Client: What surface does my binder cover? The target is a bacterial GCN5 family acetyltransferase: MAIRTIAVSDLPAATVLLGQLGYPMPEQEVARRLAAVLGHADHRVWVYDDGGEVVGLLHAFFRPALDKPPEVMVQALVTDATRRSTGVGEALMQVVEAWARERGCQSVALYSRIDRERAHRFYERLGYEKKLASAQLRKALR

The starting design is a 65-residue minibinder: MKKKKILVVKLSYKANGKKRKTEIEFDANDENELKAARELIKLFRDEYERTKKSDFKIKIKLKIR

This is the structural model for those sequences.
């Protein structure tokens, strides 16, 4: 069992996992987005490879900020639905926390929808503290 | 006004014991898209060098649209 950075041969599994996270899309679109992400040195994508079967995915980035200390943000974490509660998510979080320490960060942060209670319990078990809720505001640009 | 230059990257590889093919188009007039294409090609090359599998093939074409 090994956590490693994503490779091209992981694209089909990544596509399945992103679909399970709620973002279905064709594999070629996953490839295009991955290529864009990898163009940024501050971004990393890890997979959990269980004997040739990729069953977890974590995308994170180092985020400097003017109004707060820099930290690593977890953009996406998904574990294959058949492997939940088997330690895959925890192992991926340990890797991103180690990376954050290497980058000199004192925290790792993420956003999770307020209705994702199982996810919140998972993160709280790992020592994450829920903060005050924020609204997401979005404007489509024409 | 401008004709659109399209960089077409075709990847063949093996995943989960099966041969797979995917084709990605990048706007060659867009510097960020070219950067993304270069990173994808690099990712593919690095995997080939690590594994040396004969199933890994890449084709790159430039098209005008």
């Amino acid at each position: 069992m090994a956590i490693r950075t994503i490779a091209v041969s992981d694209l089909p599994a990544a596509t399945v996992l992103l679909g399970q996270l709620g973002y279905p899309m064709p594999e070629q679109e996953v490839a295009r987005r991955l290529a864009a992400v990898l163009g940024h040195a501050d971004h990393r994508v890890w997979v959990y490879d269980d004997g040739g079967e990729v069953v977890g995915l974590l995308h994170a980035f180092f985020r400097p900020a003017l109004d707060k200390p820099p930290e690593v943000m977890v953009q996406a974490l998904v574990t294959d639905a058949t492997r939940r509660s088997t330690g895959v998510g925890e192992a991926l979080m340990q890797v991103v926390e180690a990376w954050a320490r290497e980058r000199g960060c004192q925290s790792v942060a993420l956003y999770s929808r307020i209705d994702r209670e199982r996810a919140h319990r998972f993160y709280e078990r790992l020592g994450y503290e829920k903060k005050l809720a924020s609204a997401q505001l979005r404007k489509a640009l024409r | 006004m401008k004709k659109k230059k399209i960089l077409v990257v075709k990847l063949s590889y093996k995943a989960n014991g099966k041969k797979r093919k995917t084709e990605i188009e990048f706007d060659a007039n867009d510097e960020n898209e070219l950067k993304a294409a270069r990173e994808l090609i690099k990712l593919f090359r690095d995997e080939y060098e690590r594994t040396k599998k004969s199933d890994f093939k890449i084709k790159i074409k430039l098209k005008i649209r």

Consultant: It covers a mostly helical patch, roughly target A7 to P12 and E27 to G39, using two strands and a helix. The structures are modelled, so read every effect on binding as a prediction rather than a measurement. Each step edits the incumbent, the best binder so far, and is judged against it.

Client: Explain what E23I with E47V does to binding.

Consultant: The pair impairs predicted binding. Binder E47, on the helix, hydrogen-bonds to target S9 and the backbone of V8 and S9, while binder E23, on the second strand, only grazes target Q28. Valine's side chain cannot make those bonds, a plausible cause, but the variant has no reliable placement to inspect.

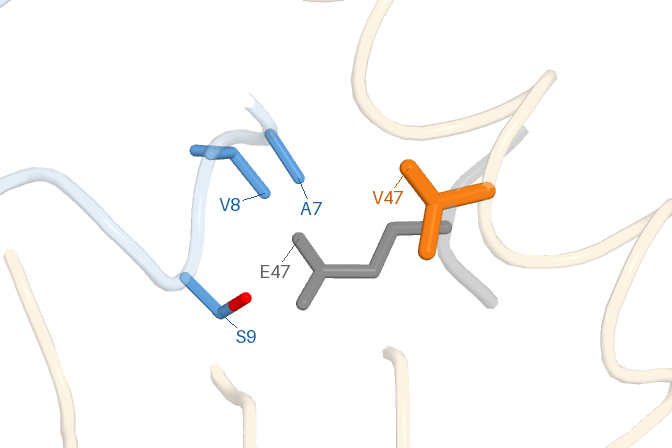
E47V beside target A7, V8 and S9, with the old side chain gray, the new one orange and target residues blue. Throughout, dashed lines are the polar contacts of just the one model drawn; some don't hold up in repeat predictions, and the text doesn't count them.

Client: Is binding lower or higher after Y13I with E47M?

Consultant: Much lower, by prediction. Binder Y13, on the first strand, lies against target V8, S9 and P12 and hydrogen-bonds to E27. Its ring and the carboxylate of binder E47 go together, and with no dependable bound structure the blame cannot be divided.

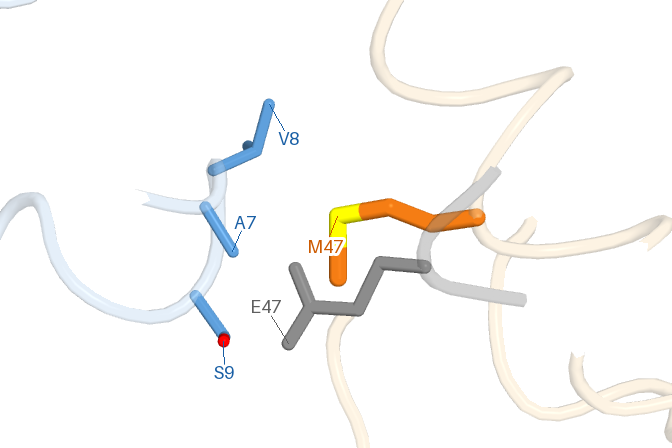
E47M beside target A7, V8 and S9.

Client: Would E47Y alone be worth keeping?

Consultant: No, predicted binding declines sharply. The binder's placement becomes uncertain, but this edit isolates position 47. A bulky ring probably cannot reproduce glutamate's hydrogen bonds at target V8 and S9, where a helix begins and exposed backbone amides suit a negative charge.

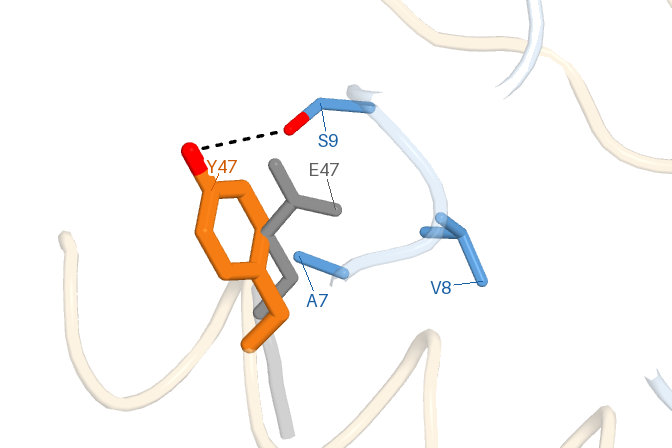
E47Y beside target A7, V8 and S9.

Client: Does A15V with R20H improve binding, or is it a liability?

Consultant: It improves modelled binding, and both edits enter the incumbent. On the first strand, alanine touched target P12, whereas valine meets S9. On the second, histidine keeps arginine's contact with target P12 but gives up the salt bridge to E27. Binder F44 also loses touch with target V8. These contacts do not readily explain the gain.

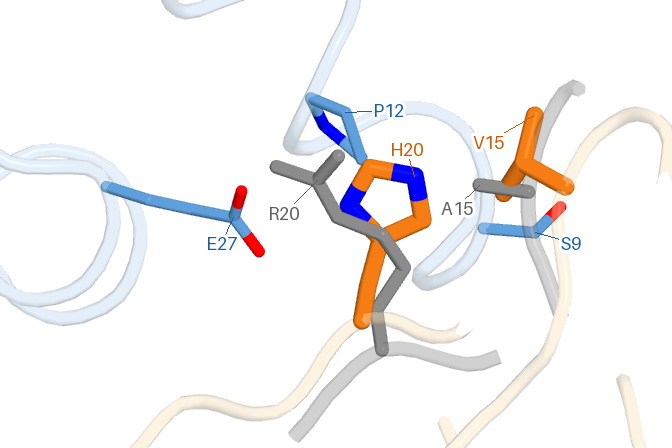
R20H and A15V with target S9, P12 and E27.

Client: What do T22Y and Y48K do to binding?

Consultant: They are predicted to enhance it, and both carry forward. On the second strand, threonine hydrogen-bonded to the backbone of target Q28. Tyrosine spreads across target L11, E27, Q28 and A31 and hydrogen-bonds to E27. Nearby, binder H20 gains a bond to target E27, and binder Y13 switches its bond to the target V8 backbone. Helix position 48 has no lasting contact either way, so the new ring is the likelier contributor, though it is not isolated.

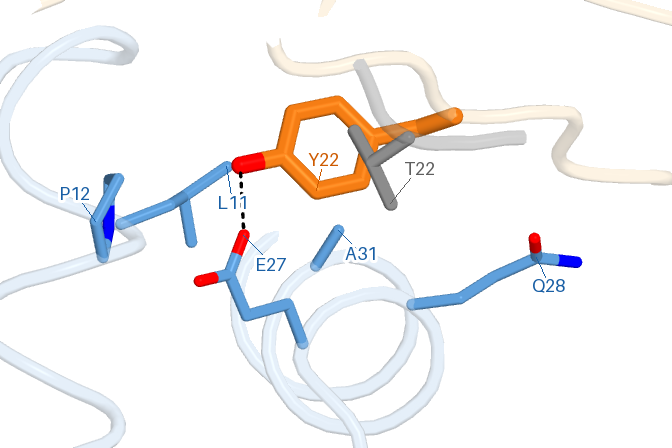
T22Y among target L11, P12, E27, Q28 and A31.

Client: Is binding lower or higher after L40K with F44M?

Consultant: Far lower in the prediction. In the incumbent's helix, L40 rests on target A35 and F44 is back against target V8. Burying a charge and removing a ring could both disrupt this nonpolar face, but no trustworthy arrangement emerges to confirm it.

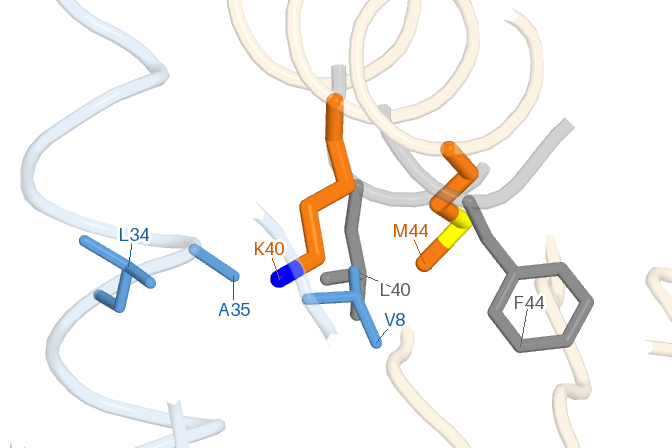
L40K and F44M with target V8, L34 and A35.

Client: If Y22F and E47Q were adopted, would they be worth keeping?

Consultant: No, computed binding declines. Phenylalanine stays against target E27, Q28 and A31 but loses the E27 hydrogen bond and the L11 contact. Glutamine retains the bonds to target V8 and S9, without glutamate's charge. The missing hydroxyl, the missing charge or both may be responsible.

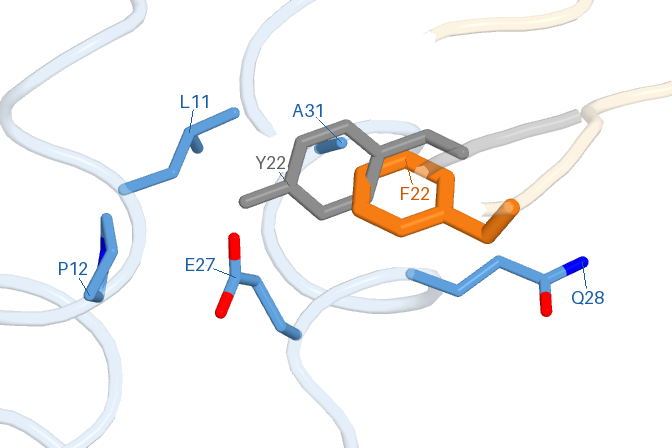
Y22F among target L11, P12, E27, Q28 and A31.

Client: Is Y13F an improvement or a liability?

Consultant: A predicted improvement, and it joins the incumbent. The ring still covers target V8, S9 and P12, but the hydrogen bond to the V8 backbone disappears, while binder E47 gains packing against target V8. Perhaps that hydroxyl did not repay the cost of shedding its water.

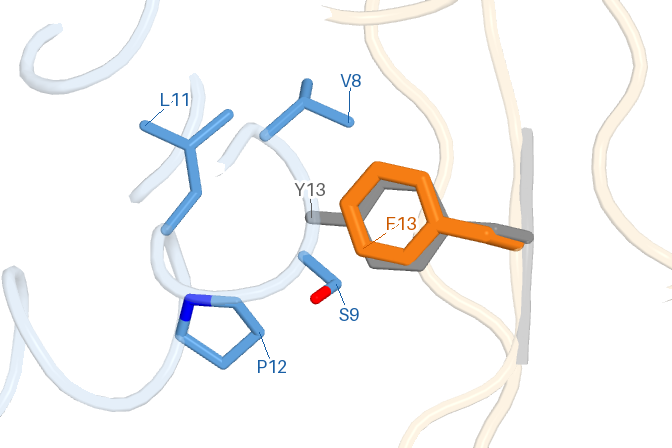
Y13F against target V8, S9, L11 and P12.

Client: Explain what F13L does to binding.

Consultant: It leaves expected binding about the same, so the binder keeps F13. Leucine holds target V8 and S9 but lets go of P12, which binder V15 picks up. A sizeable nonpolar side chain seems sufficient here, aromatic or not.

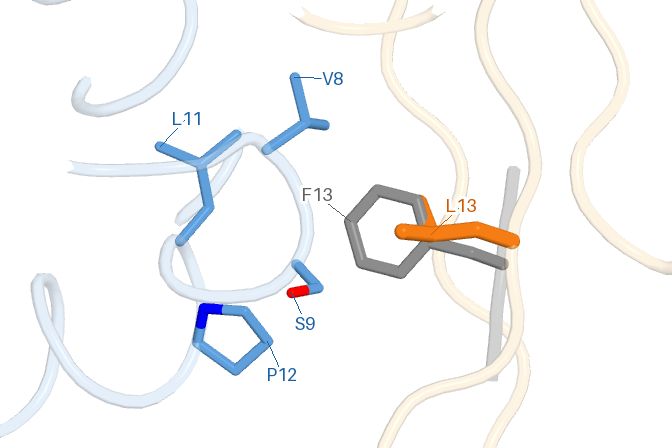
F13L with target V8, S9, L11 and P12.

Client: Is binding lower or higher after I24V?

Consultant: Neither; the prediction is essentially the same, and I24 stays on the binder's second strand. Isoleucine touches target A31 and R32, while the shorter valine reaches only R32. Binder E33 regains a salt bridge to target R32, which may offset the loss.

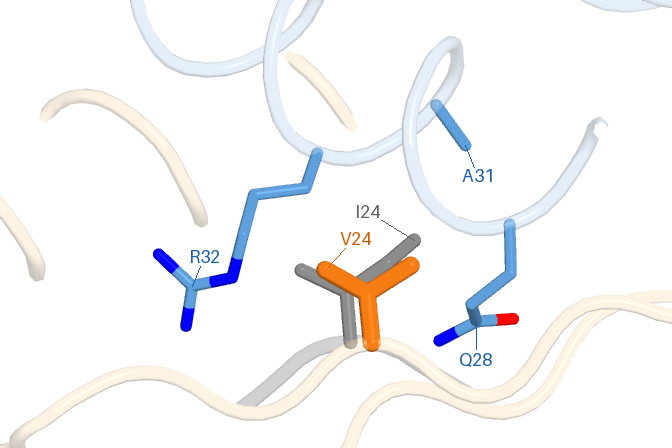
I24V beside target Q28, A31 and R32.

Client: Would K35R with E39A be worth keeping?

Consultant: Yes, modelled binding improves, and the incumbent takes both helix edits. Lysine simply leaned on target G39, whereas arginine also hydrogen-bonds to its backbone. Alanine preserves glutamate's contact with target L38 without putting a charge beside that nonpolar residue. Either change could account for the gain.

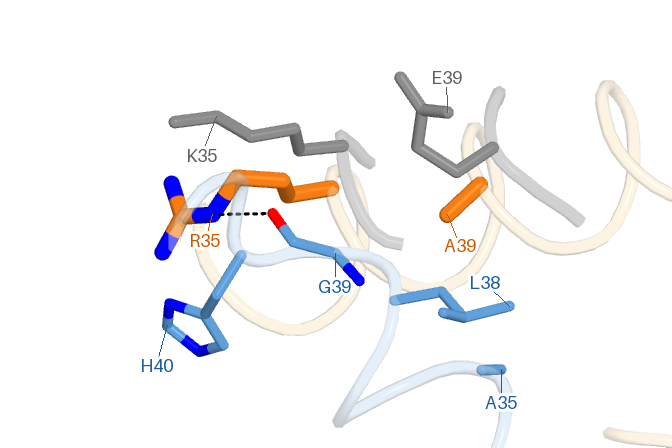
E39A and K35R with target A35, L38, G39 and H40.

Client: Does I24V help or hurt when paired with K52G?

Consultant: Neither; it is predicted to be neutral, and the incumbent stands. Valine again keeps target R32 and loses A31, suggesting that this A31 contact is dispensable. Binder position 52, in a loop, makes no consistent contact as lysine or glycine.

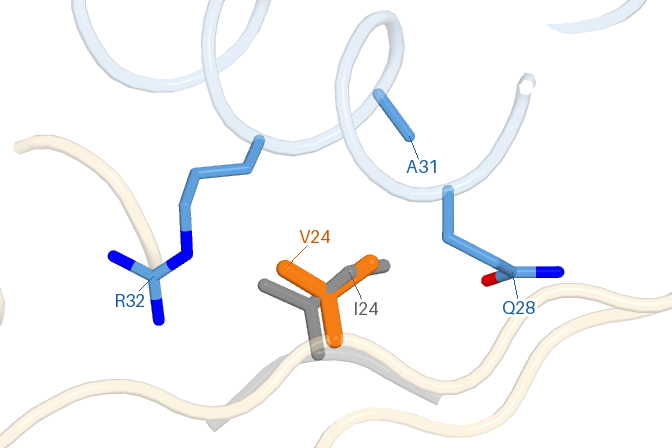
I24V with target Q28, A31 and R32.

Client: What do F13T and L43Y do to binding?

Consultant: They severely impair predicted binding. On the binder helix, L43 nestles among target A7, V8 and L38. Tyrosine keeps L38 but trades the other two for target I6, bonding to its backbone. Threonine still touches target V8 and S9, though it is smaller and more polar. Binder E25 loses its backbone bond to target R32, and binder F26 leaves target A35, so the pair may shift how the whole binder sits.

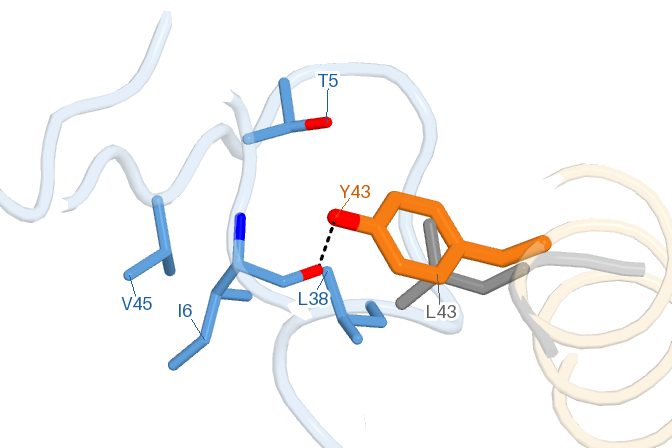
L43Y near target T5, I6, L38 and V45, with the old binder laid onto the new pose.

Client: Is binding lower or higher after E47F with F56L?

Consultant: Much lower, as modelled. Phenylalanine at 47 contacts target A7, V8 and S9, but all of glutamate's hydrogen bonds vanish. Binder F56, in a loop, only brushed target V8 and S9, and leucine has no stable contact. Given E47Y, the lost bonds are the leading suspect, although F56L may contribute.

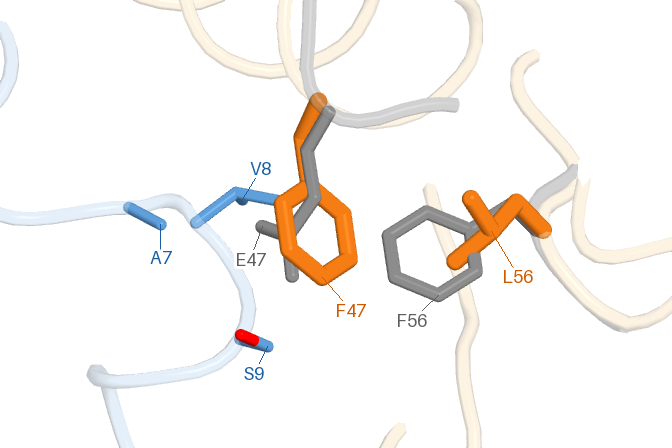
E47F and F56L with target A7, V8 and S9.

Client: Would F56Q by itself be worth adopting?

Consultant: No, predicted binding declines. Phenylalanine skims target V8 and S9, glutamine skims only S9, and binder E47 loses its packing against target V8. The ring may support neighbouring interface residues despite its faint direct contact.

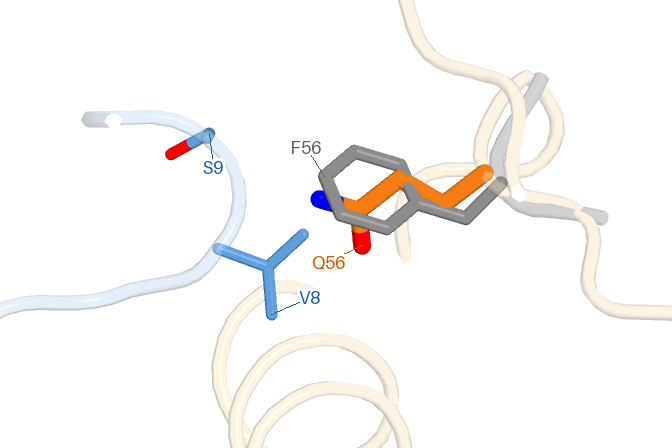
F56Q near target V8 and S9.

Client: Does E25D with E33W improve binding, or is it a liability?

Consultant: It's a predicted liability. Target R32 takes a backbone hydrogen bond with binder E25 on the second strand and a salt bridge from binder E33 on the helix. Aspartate scarcely reaches it, and tryptophan lies against target R32 and A36 without pairing the charge. That packing apparently fails to replace the polar links, though the edits are not separated.

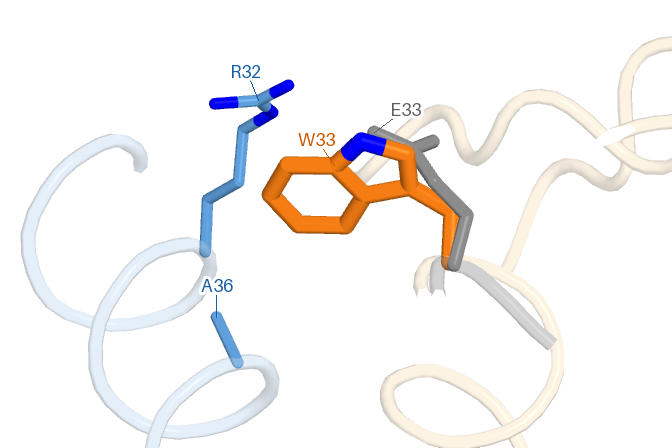
E33W beside target R32 and A36.

Client: Explain what R35E with R45L does to binding.

Consultant: It leaves computed binding essentially unchanged, so neither is kept. Glutamate loses arginine's bond to the target G39 backbone and hardly meets that residue. Binder helix position 45 has no persistent contact in either form. This cautions against crediting the earlier gain to K35R alone.

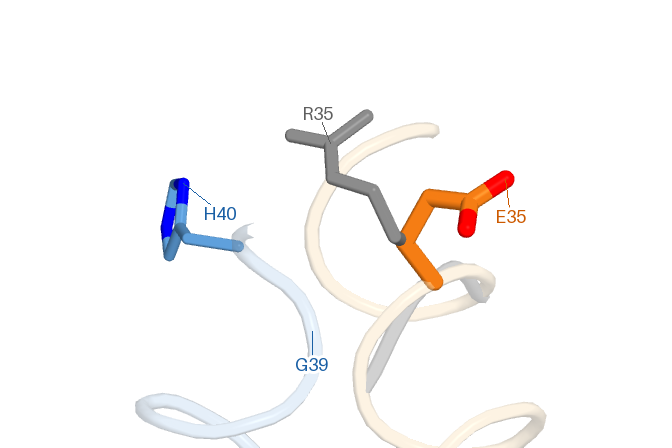
R35E near target G39 and H40.

Client: Which design comes out best overall?

Consultant: The incumbent carrying Y13F, A15V, R20H, T22Y, K35R, E39A and Y48K, which is predicted to bind far better than the start: MKKKKILVVKLSFKVNGKKHKYEIEFDANDENELRAARALIKLFRDEKERTKKSDFKIKIKLKIR

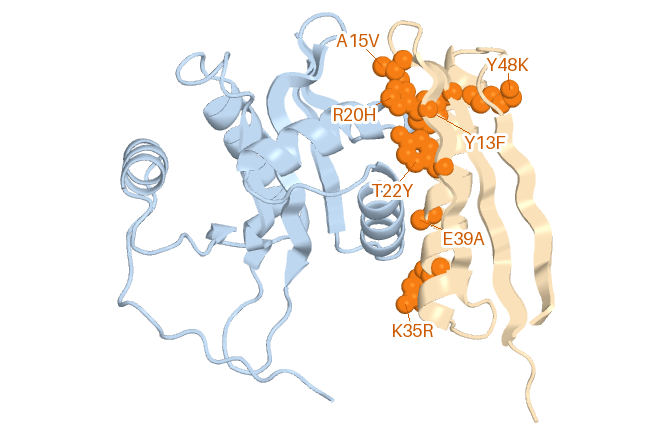
The whole final complex, with the target pale blue, the binder pale orange and side chains that differ from the start as orange spheres.

Client: What does this target want from a binder?

Consultant: The predictions favor glutamate at binder 47, hydrogen-bonded to target V8 and S9, with nonpolar residues around it: phenylalanine or leucine at 13 and a supporting phenylalanine at 56. They also favor tyrosine at binder 22, spanning target L11 and A31 and bonding to E27, alongside binder V15 and H20 over target S9 and P12, although those gains come from paired edits.

Paired edits likewise support a nonpolar helix face, with binder A39, L40, L43 and F44 covering target V8, A35 and L38, and polar links from binder E25 and E33 to target R32. Binder 24 accepts isoleucine or valine, and 35 appears to tolerate either charge.

The predictions advise against replacing binder E47, especially with an aromatic ring, or putting glutamine at 56. With less certainty about the individual culprit, they also disfavor a charge at 40, losing the ring at 44, tyrosine at 43, a small polar residue at 13, and trading the polar links to target R32 for bulk.